# Design review: a minibinder against the sporulation protein YqfC

The surface in play is a run of neighboring strands and the loops joining them. It offers exposed backbone at one strand edge, a nonpolar patch with a tyrosine in it, and charged side chains around the rim. The target is sporulation protein YqfC from an unclassified Lachnospiraceae bacterium, and the sequence used may be one domain of it. What is reported here is a computed shift in binding, not a laboratory result, and the structures are models too.

Target sequence: MRERITDQLQLPTDIMLGAAILTLSDNRILKVENVQGILGCDEKQIRIMTKHFRITIYGTALMVVSYSRDEVLIKGMIDELHYTSREDGA

Starting binder, 92 residues: DFLEFNQDASMDELISELKEKLDEAKNSGEGEKRRKAFLRFKRMAVYVEHHAVKHGIKISKESREVLKEAKDYLKEKKDDEIYKVVKDFLNN

Modelled complex:
């Protein structure tokens, strides 16, 4: 799909291709798009994997309330969103 | 507390773990220990269903049967406190 018009132009070289998109409504509802997986959870934290980062959601009464192939909806009291580098390998 | 999910597990392994967590919850006595066990079961069930959707695996009849067993158990025991904890998930 990528094609260079002048040998150097690659339209889909955007680093944002497939990047996680977070939509936060107040501190109560978080939708995460382009999720690669759910790594773990409890009521105080939910950890997810995305293309570029692991994202840990910290808070209270946290729960994954809906999901699709690439999307997760989280409700609760959200205090922090923490981005860390992905681990190499498992 | 924190429930980690094995990203490399097969669907059969995940369903087996889901059954195990339901059995543990049923056998956890009363009070907070039992409530936490049913929360762990609920979280595992959400993961199993997401895993199936993520990888294009049909949600198995076996996983649905485990969920139905949990629903029937909680309704039969009239355990309103624990039922409220997992109510939204069990009601779809």
């Amino acid at each position: 799909m990528r094609e260079r018009i002048t040998d150097q132009l690659q339209l889909p070289t955007d680093i944002m291709l497939g990047a996680a998109i977070l939509t936060l409504s107040d501190n109560r509802i978080l939708k995460v798009e382009n999720v690669q997986g759910i790594l773990g959870c409890d009521e105080k934290q939910i950890r997810i994997m995305t293309k570029h980062f692991r994202i840990t959601i910290y808070g209270t009464a946290l729960m994954v309330v809906s999901y699709s192939r690439d999307e997760v909806l989280i409700k609760g009291m959200i205090d922090e969103l923490h981005y860390t580098s992905r681990e190499d390998g498992a | 507390d924190f429930l980690e999910f094995n990203q490399d597990a097969s669907m059969d392994e995940l369903i087996s773990e889901l059954k195990e967590k339901l059995d543990e919850a049923k056998n956890s006595g009363e009070g907070e220990k039992r409530r936490k066990a049913f929360l762990r079961f609920k979280r595992m069930a959400v993961y199993v269903e997401h895993h199936a959707v993520k990888h294009g695996i049909k949600i198995s009849k076996e996983s649905r049967e485990v969920l139905k067993e949990a629903k029937d158990y909680l309704k039969e025991k009239k355990d309103d406190e624990i039922y409220k904890v997992v109510k939204d998930f069990l009601n779809n």

The binder meets this surface in two places. Its N-terminal loop lies along target residues I38 to D42: binder L3 and F5 pair backbone to backbone with target C41 and L39, while the F2 and F5 rings pack nearby. Its second helix crosses the nonpolar patch around target I38, V64 and Y67, with binder K54 reaching the polar rim at target V35, Q36, R69 and D70. Each step below is compared with the running best at that point.

## Step 1: E4L + K54E

These swaps touch the loop and helix 2. Predicted binding is sharply reduced, and the running best stays the starting design. Binder E4 only grazes target L39 and G40. K54 does more: it bonds to the backbone of V35, packs against Q36 and R69, and forms a salt bridge with D70. The variant gives no reliable docked model, so its new contacts cannot be read. A likely factor is that glutamate sets a negative charge near the acidic D70, though E4L is not ruled out.

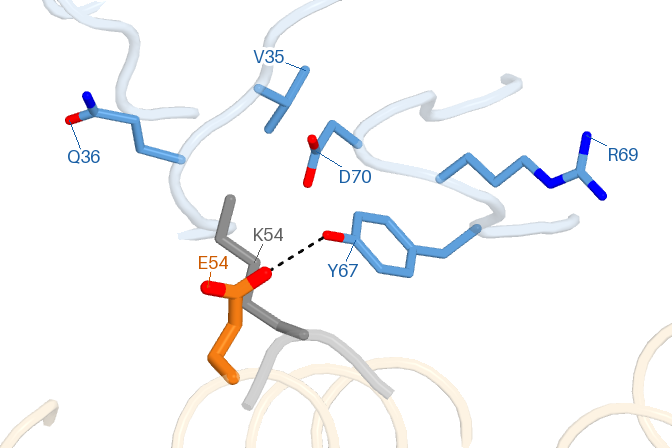
K54E near target V35, Q36, Y67, R69 and D70, with the old side chain gray, the new one orange and the target's residues blue. Each close-up shows one of several predicted models, with close polar atoms joined by dashes; a bond that most other predictions lack is treated as absent in the text.

## Step 2: F5N + V53L

One swap is in the loop, the other on helix 2. The variant ranks far lower, and neither swap is kept. Binder F5 packs its ring over target I38, L39, G40 and C41, and V53 rests on R69. No trustworthy pose emerges to show what replaces them. Asparagine is smaller and polar, so it probably covers that nonpolar stretch poorly; the share due to V53L is unknown.

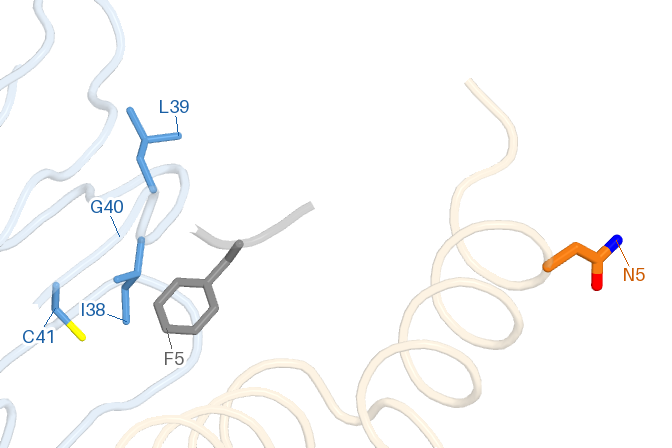
F5N, laid onto the earlier design's pose, beside target I38, L39, G40 and C41.

## Step 3: F2S + E4L

Both swaps sit in the N-terminal loop. Predicted affinity falls steeply, and the running best is still the start. Binder F2 covers a broad footprint on target G40, C41, D42, Q45 and R47, while E4 makes only slight contact. The model does not place the variant with confidence. Serine is too small to fill the space of a phenyl ring, which may be the main loss, but the two swaps are not separated.

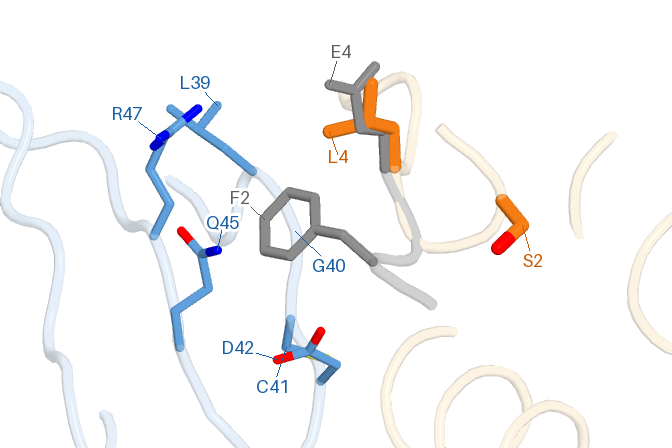
F2S and E4L, laid onto the earlier design's pose, near target L39, G40, C41, D42, Q45 and R47.

## Step 4: V46P + K54R

Both swaps fall on helix 2. Predicted binding drops by a large margin, and nothing carries forward. Binder V46 packs on target V64 and Y67; K54 holds the polar rim as before. Again the variant's contacts cannot be read. Proline commonly disrupts a helix, so V46P may disturb the scaffold itself, whereas K54R at least keeps the positive charge.

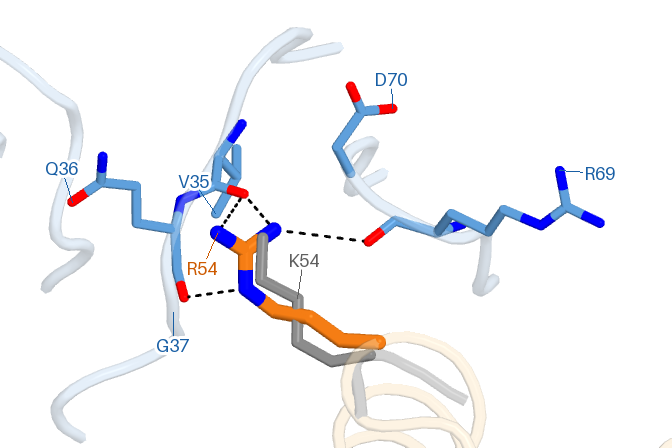
K54R near target V35, Q36, G37, R69 and D70.

## Step 5: R43K + Y47E

These are two more helix 2 positions. The pair ranks far below the running best, which remains the start. Binder R43 packs on target C41 and D42 and forms a salt bridge with E43; Y47 packs on I38. No dependable model of the variant is available. Lysine preserves the charge at 43, but glutamate puts a charge against a nonpolar isoleucine, a plausible though unisolated cause.

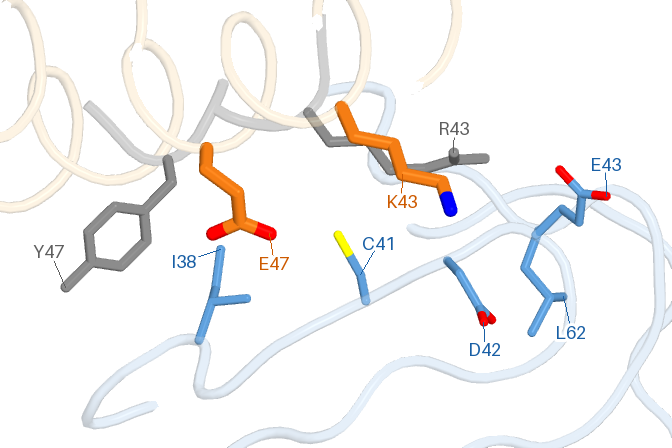
R43K and Y47E, laid onto the earlier design's pose, near target I38, C41, D42, E43 and L62.

## Step 6: L3N + E49D

The loop and helix 2 each change once. Predicted affinity is much lower, and the starting design is retained. Binder L3 is seen pairing through its backbone with target C41, a bond that does not directly depend on its side chain. E49 bonds to and packs on target Y67, and aspartate is a shorter acid. With no settled pose for the variant, the contacts do not explain so large a fall.

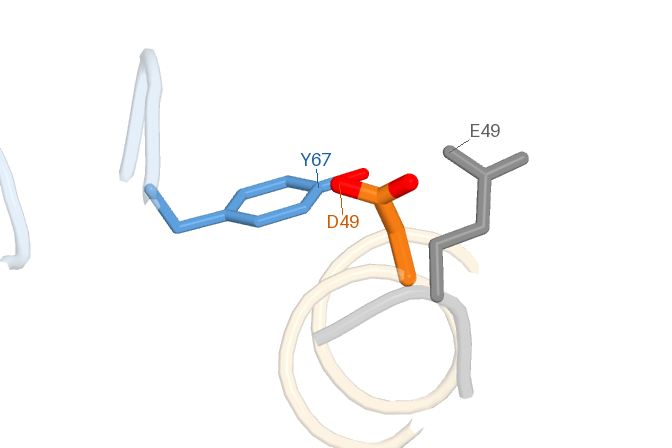
E49D, laid onto the earlier design's pose, beside target Y67.

## Step 7: F2Q + K54G

One swap is at the loop, one on helix 2. Predicted binding is again greatly reduced, and both swaps are dropped. At stake are F2's packing across target G40 to R47 and K54's bonds and salt bridge at the rim. The variant's own interface is not resolved. Glutamine gives up the aromatic ring and glycine has no side chain to reach with, so either loss, or both, could matter.

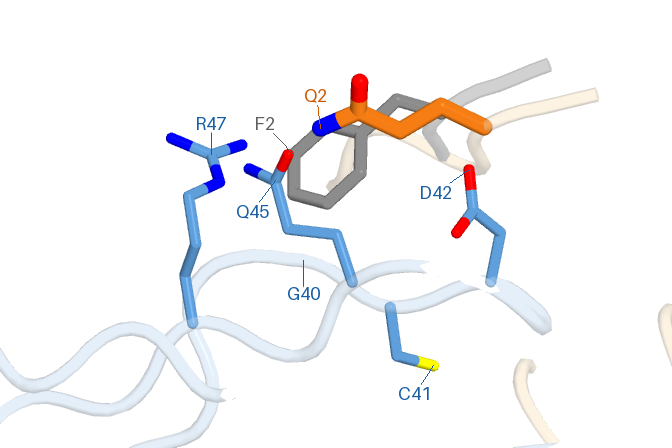
F2Q near target G40, C41, D42, Q45 and R47.

## Step 8: V46M + E49R

Both swaps are on the helix 2 face that meets the nonpolar patch. Predicted binding is improved, and V46M and E49R join the running best. M46 packs on target V64 and Y67, just as V46 did. R49 still packs on Y67 but loses the hydrogen bond that E49 made to it. Elsewhere, binder K54 gains a bond to the backbone of Q36. These modest changes do not clearly account for the gain.

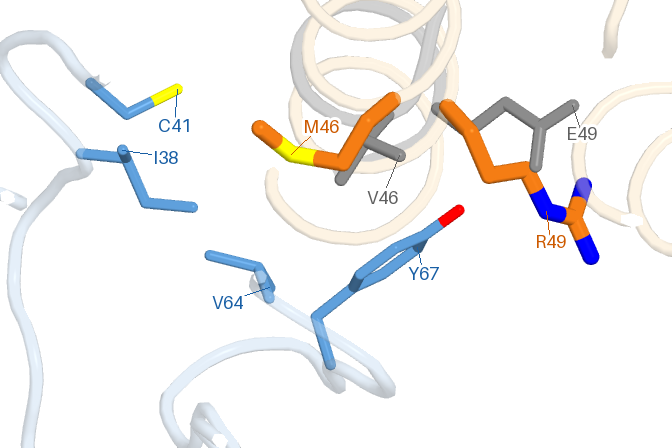
V46M and E49R near target I38, C41, V64 and Y67.

## Step 9: L3I + H50F

The loop and helix 2 change together. The variant ranks higher, so both swaps carry forward. I3 keeps the backbone pairing with target C41. Binder H50 packed on I38 and Y67; F50 packs on those two and also on G37 and V72. A nonpolar ring probably suits this patch better than histidine, though L3I came along with it. Around them, K42 now packs on target M63, and K54's bonding shifts from the backbone of Q36 to that of R69.

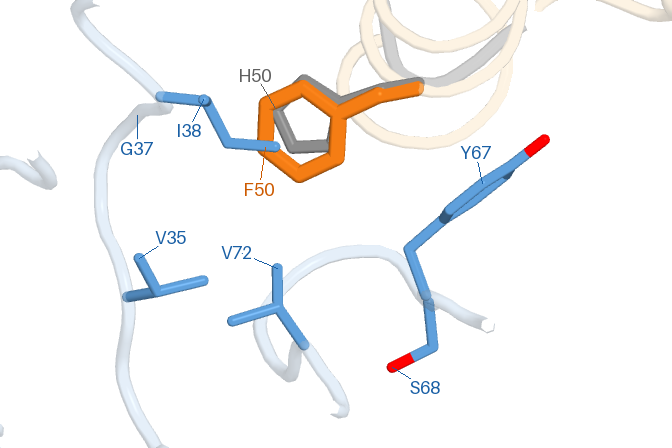
H50F near target V35, G37, I38, Y67, S68 and V72.

## Step 10: E4L + V53Q

These swaps pair the loop with helix 2. Predicted affinity falls heavily, and the running best holds. E4 sits at the edge of the contact area, and in this design V53 packs on target S68. The variant does not yield a pose worth interpreting. Such small starting contacts do not explain the size of the drop, nor do they show which swap causes it.

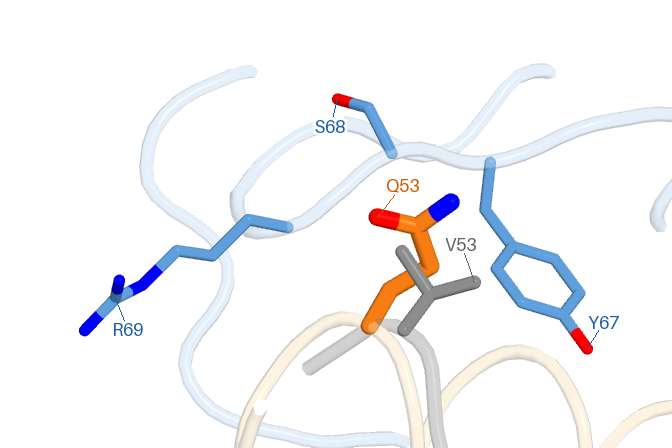
V53Q near target Y67, S68 and R69.

## Step 11: F5M + K42I

Again one loop and one helix 2 position change. Predicted binding is far weaker, and neither swap stays. Binder F5 packs on target I38 through C41 and pairs by backbone with L39; K42 packs on M63. The variant's contacts are unresolved. Methionine is nonpolar but lacks the flat aromatic ring, which may matter here. Isoleucine at 42 also removes a charge, so the cause remains shared.

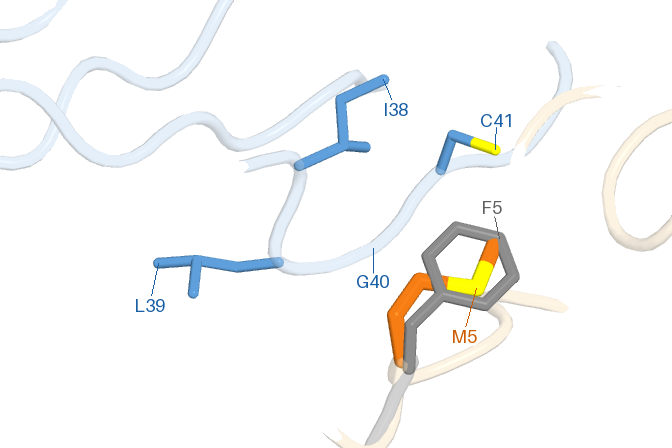
F5M near target I38, L39, G40 and C41.

## Step 12: R49M + D80E

The first swap is on helix 2, the second on helix 4, away from the target. Predicted binding improves, and both are adopted. M49 packs on target Y67 as R49 did, and an uncharged side chain may sit more easily against that ring. Residue 80 has no steady target contact before or after. Nearby, binder R35 gains a salt bridge with E43, and R43 gains packing on E43 and a bond to the backbone of L62. V53 loses its contact with S68.

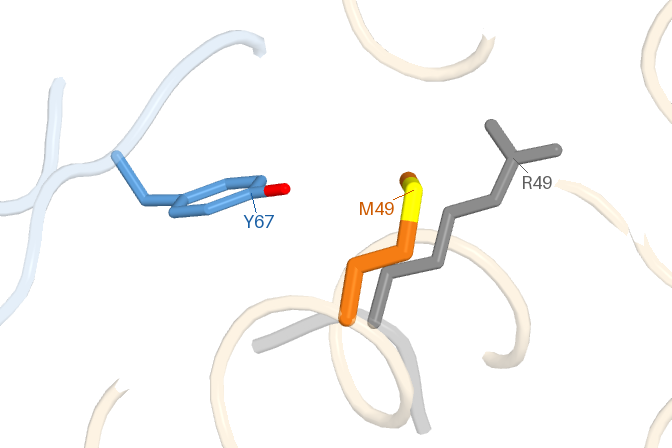
R49M beside target Y67.

## Step 13: M49F + K54R

Both swaps are on helix 2. The variant ranks far lower, leaving M49 and K54 in place. This time the contacts can be read. F49 still packs on target Y67, but R54 keeps only its packing on Q36. Gone are K54's bonds to the backbones of V35 and R69, its packing on R69 and its salt bridge with D70. Losing that polar network is the likelier cause, although M49F is not cleared.

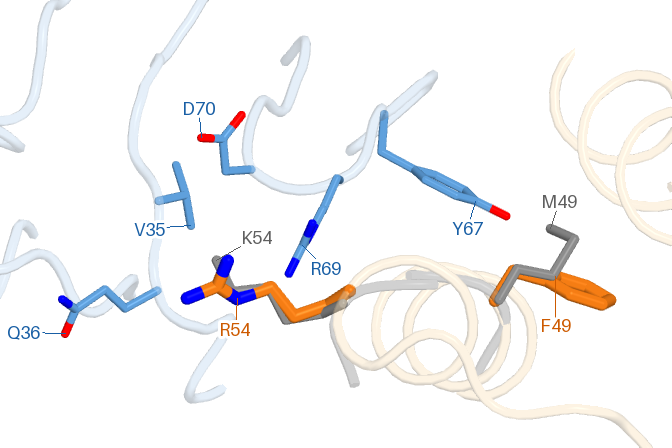
K54R and M49F near target V35, Q36, Y67, R69 and D70.

## Step 14: D1E + F2Y

Both swaps are at the very start of the loop. Predicted binding is unchanged, and the running best keeps D1 and F2. E1 has only light contact with target C41 and D42, much as D1 had with D42. Y2 packs on the same five residues as F2, G40, C41, D42, Q45 and R47, and retains the backbone bond to D42. Tyrosine preserves the aromatic ring, which fits the even result.

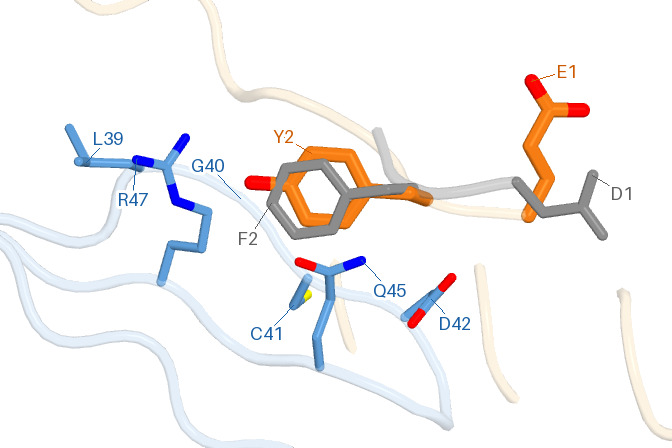
F2Y and D1E near target L39, G40, C41, D42, Q45 and R47.

## Step 15: R43S + K54R + G56D

Two swaps are on helix 2 and one is in the loop after it. Predicted affinity rises, and all three carry forward. S43 gives up most of what R43 did, leaving only faint contact with target C41 and M63. R54 bonds to the backbones of Q36 and R69, while its own backbone also bonds to R69; the salt bridge with D70 is gone. D56, where glycine touched nothing, forms a salt bridge with R69. That new pairing of opposite charges may help offset the losses, but no swap is tested alone. One blemish is binder E32, now close to the like-charged E43.

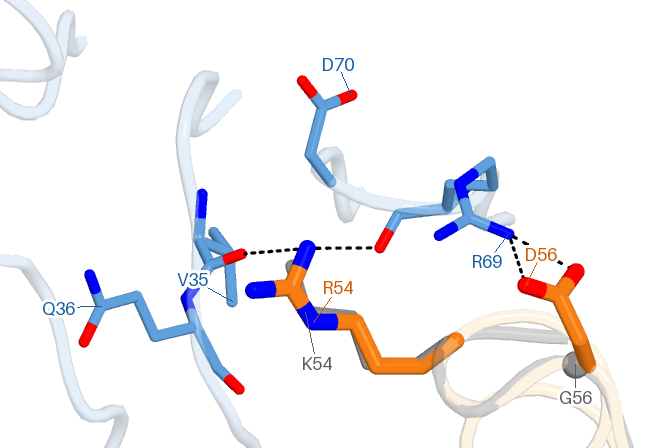
K54R and G56D near target V35, Q36, R69 and D70.

## Step 16: F2Y + E81N

The loop and helix 4 each change once. The variant ranks about level with the running best, which is left as it was. Y2 packs on target G40, C41, D42 and Q45 as F2 does, and adds R47. E81 packs on V65 and forms a salt bridge with K75; N81 instead bonds to the backbone of V65. Binder I82 loses its packing on V65. These gains and losses may roughly cancel.

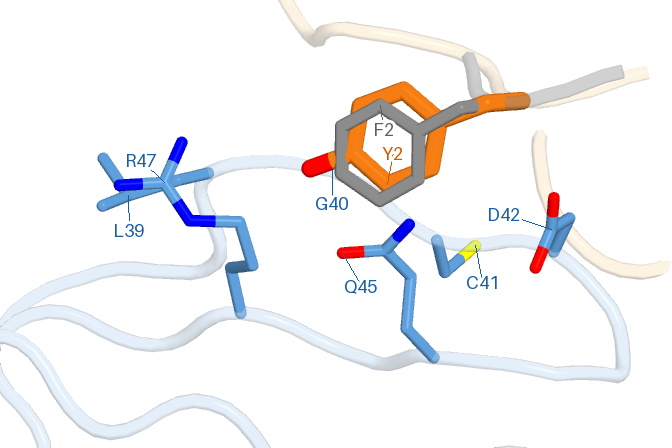
F2Y near target L39, G40, C41, D42, Q45 and R47.

## Step 17: F5M + R54L

These swaps alter both main contact regions. Predicted binding is strongly reduced, and F5 and R54 remain. M5 keeps the backbone pairing with target L39 but packs only on I38 and L39, losing G40 and C41. L54 packs on Q36 and D70 without R54's bonds to the backbones of Q36 and R69, since leucine's side chain cannot hydrogen bond. Binder V53's backbone bond to R69 also goes. Both swaps lose contacts, so the blame cannot be divided.

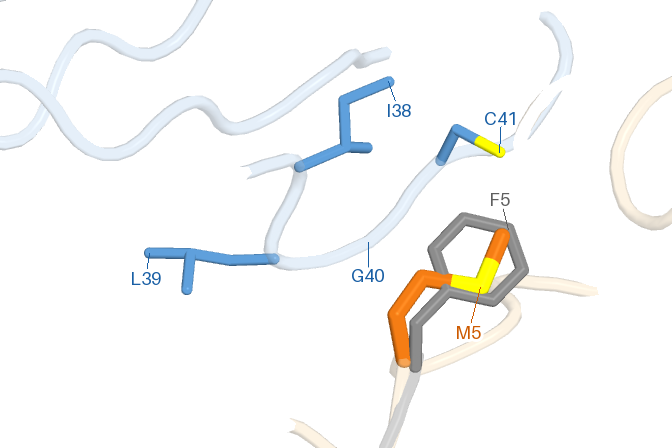
F5M near target I38, L39, G40 and C41.

## Step 18: I3L + M46V + K84Q

The swaps span the loop, helix 2 and helix 4. Predicted affinity is essentially the same, and none is carried forward. L3 pairs with target C41 through its backbone just as I3 does. M46 packs on V64, V65, S66 and Y67, whereas V46 reaches only V64. Residue 84 has no steady contact either way, and I82 gains packing on M63. The narrower footprint at 46 brings no visible penalty in this combination.

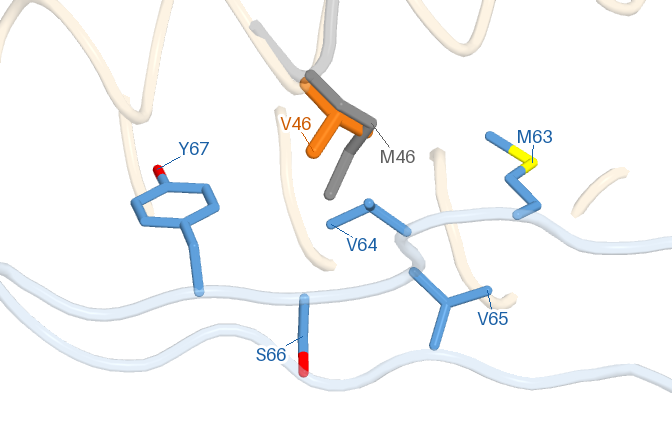
M46V near target M63, V64, V65, S66 and Y67.

## The final design

The overall best is the design reached at step 15. It carries L3I, R43S, V46M, E49M, H50F, K54R, G56D and D80E, and its predicted binding is far better than the start's.

Final binder: DFIEFNQDASMDELISELKEKLDEAKNSGEGEKRRKAFLRFKSMAMYVMFHAVRHDIKISKESREVLKEAKDYLKEKKDEEIYKVVKDFLNN

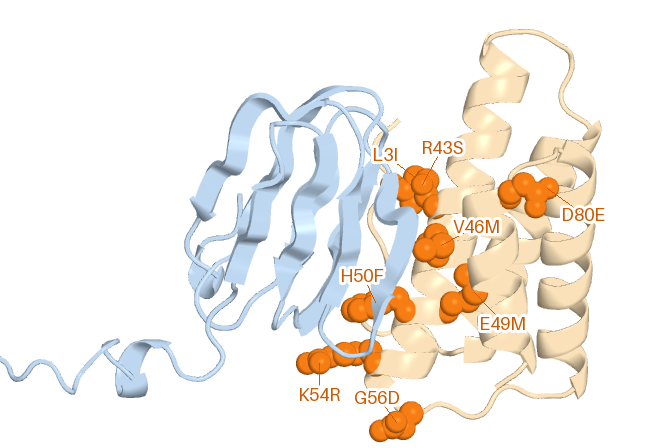
The whole final complex, with the target in pale blue, the binder in pale orange and the side chains that differ from the start as orange spheres.

## What this target wants from a binder

The predictions favor an N-terminal loop that pairs by backbone with target L39 and C41 and lays aromatic rings beside them. At binder position 2, phenylalanine and tyrosine rank alike, while serine and glutamine appear only in variants that fall badly. Position 5 is best left as phenylalanine: asparagine and methionine both coincide with large losses, always alongside another swap. Position 3 accepts leucine or isoleucine; asparagine appears only in a failed pair.

On helix 2, the predictions favor nonpolar side chains facing target I38, V64 and Y67. Phenylalanine at 50 gives the clearest added contact. Position 46 takes methionine or valine, but proline is a poor risk in a helix. Methionine is the best choice seen at 49, and tyrosine at 47 is worth keeping over glutamate.

At the rim, position 54 wants a long, positively charged side chain that can bond to the target's backbone. Lysine does this, and arginine does so when accompanied by R43S and G56D; arginine also appears in two failed pairs, so it is no safe swap by itself. Glutamate, glycine and leucine there all accompany steep drops. An acid at 56 can pair with target R69.

Some cautions rest on thinner evidence. E4L falls badly in all three of its pairings, though never alone, and its light contacts do not say why. V53 is also best left alone. Most swaps here are tested in company, so single changes at positions 4, 49, 54 and 56 would teach the most next.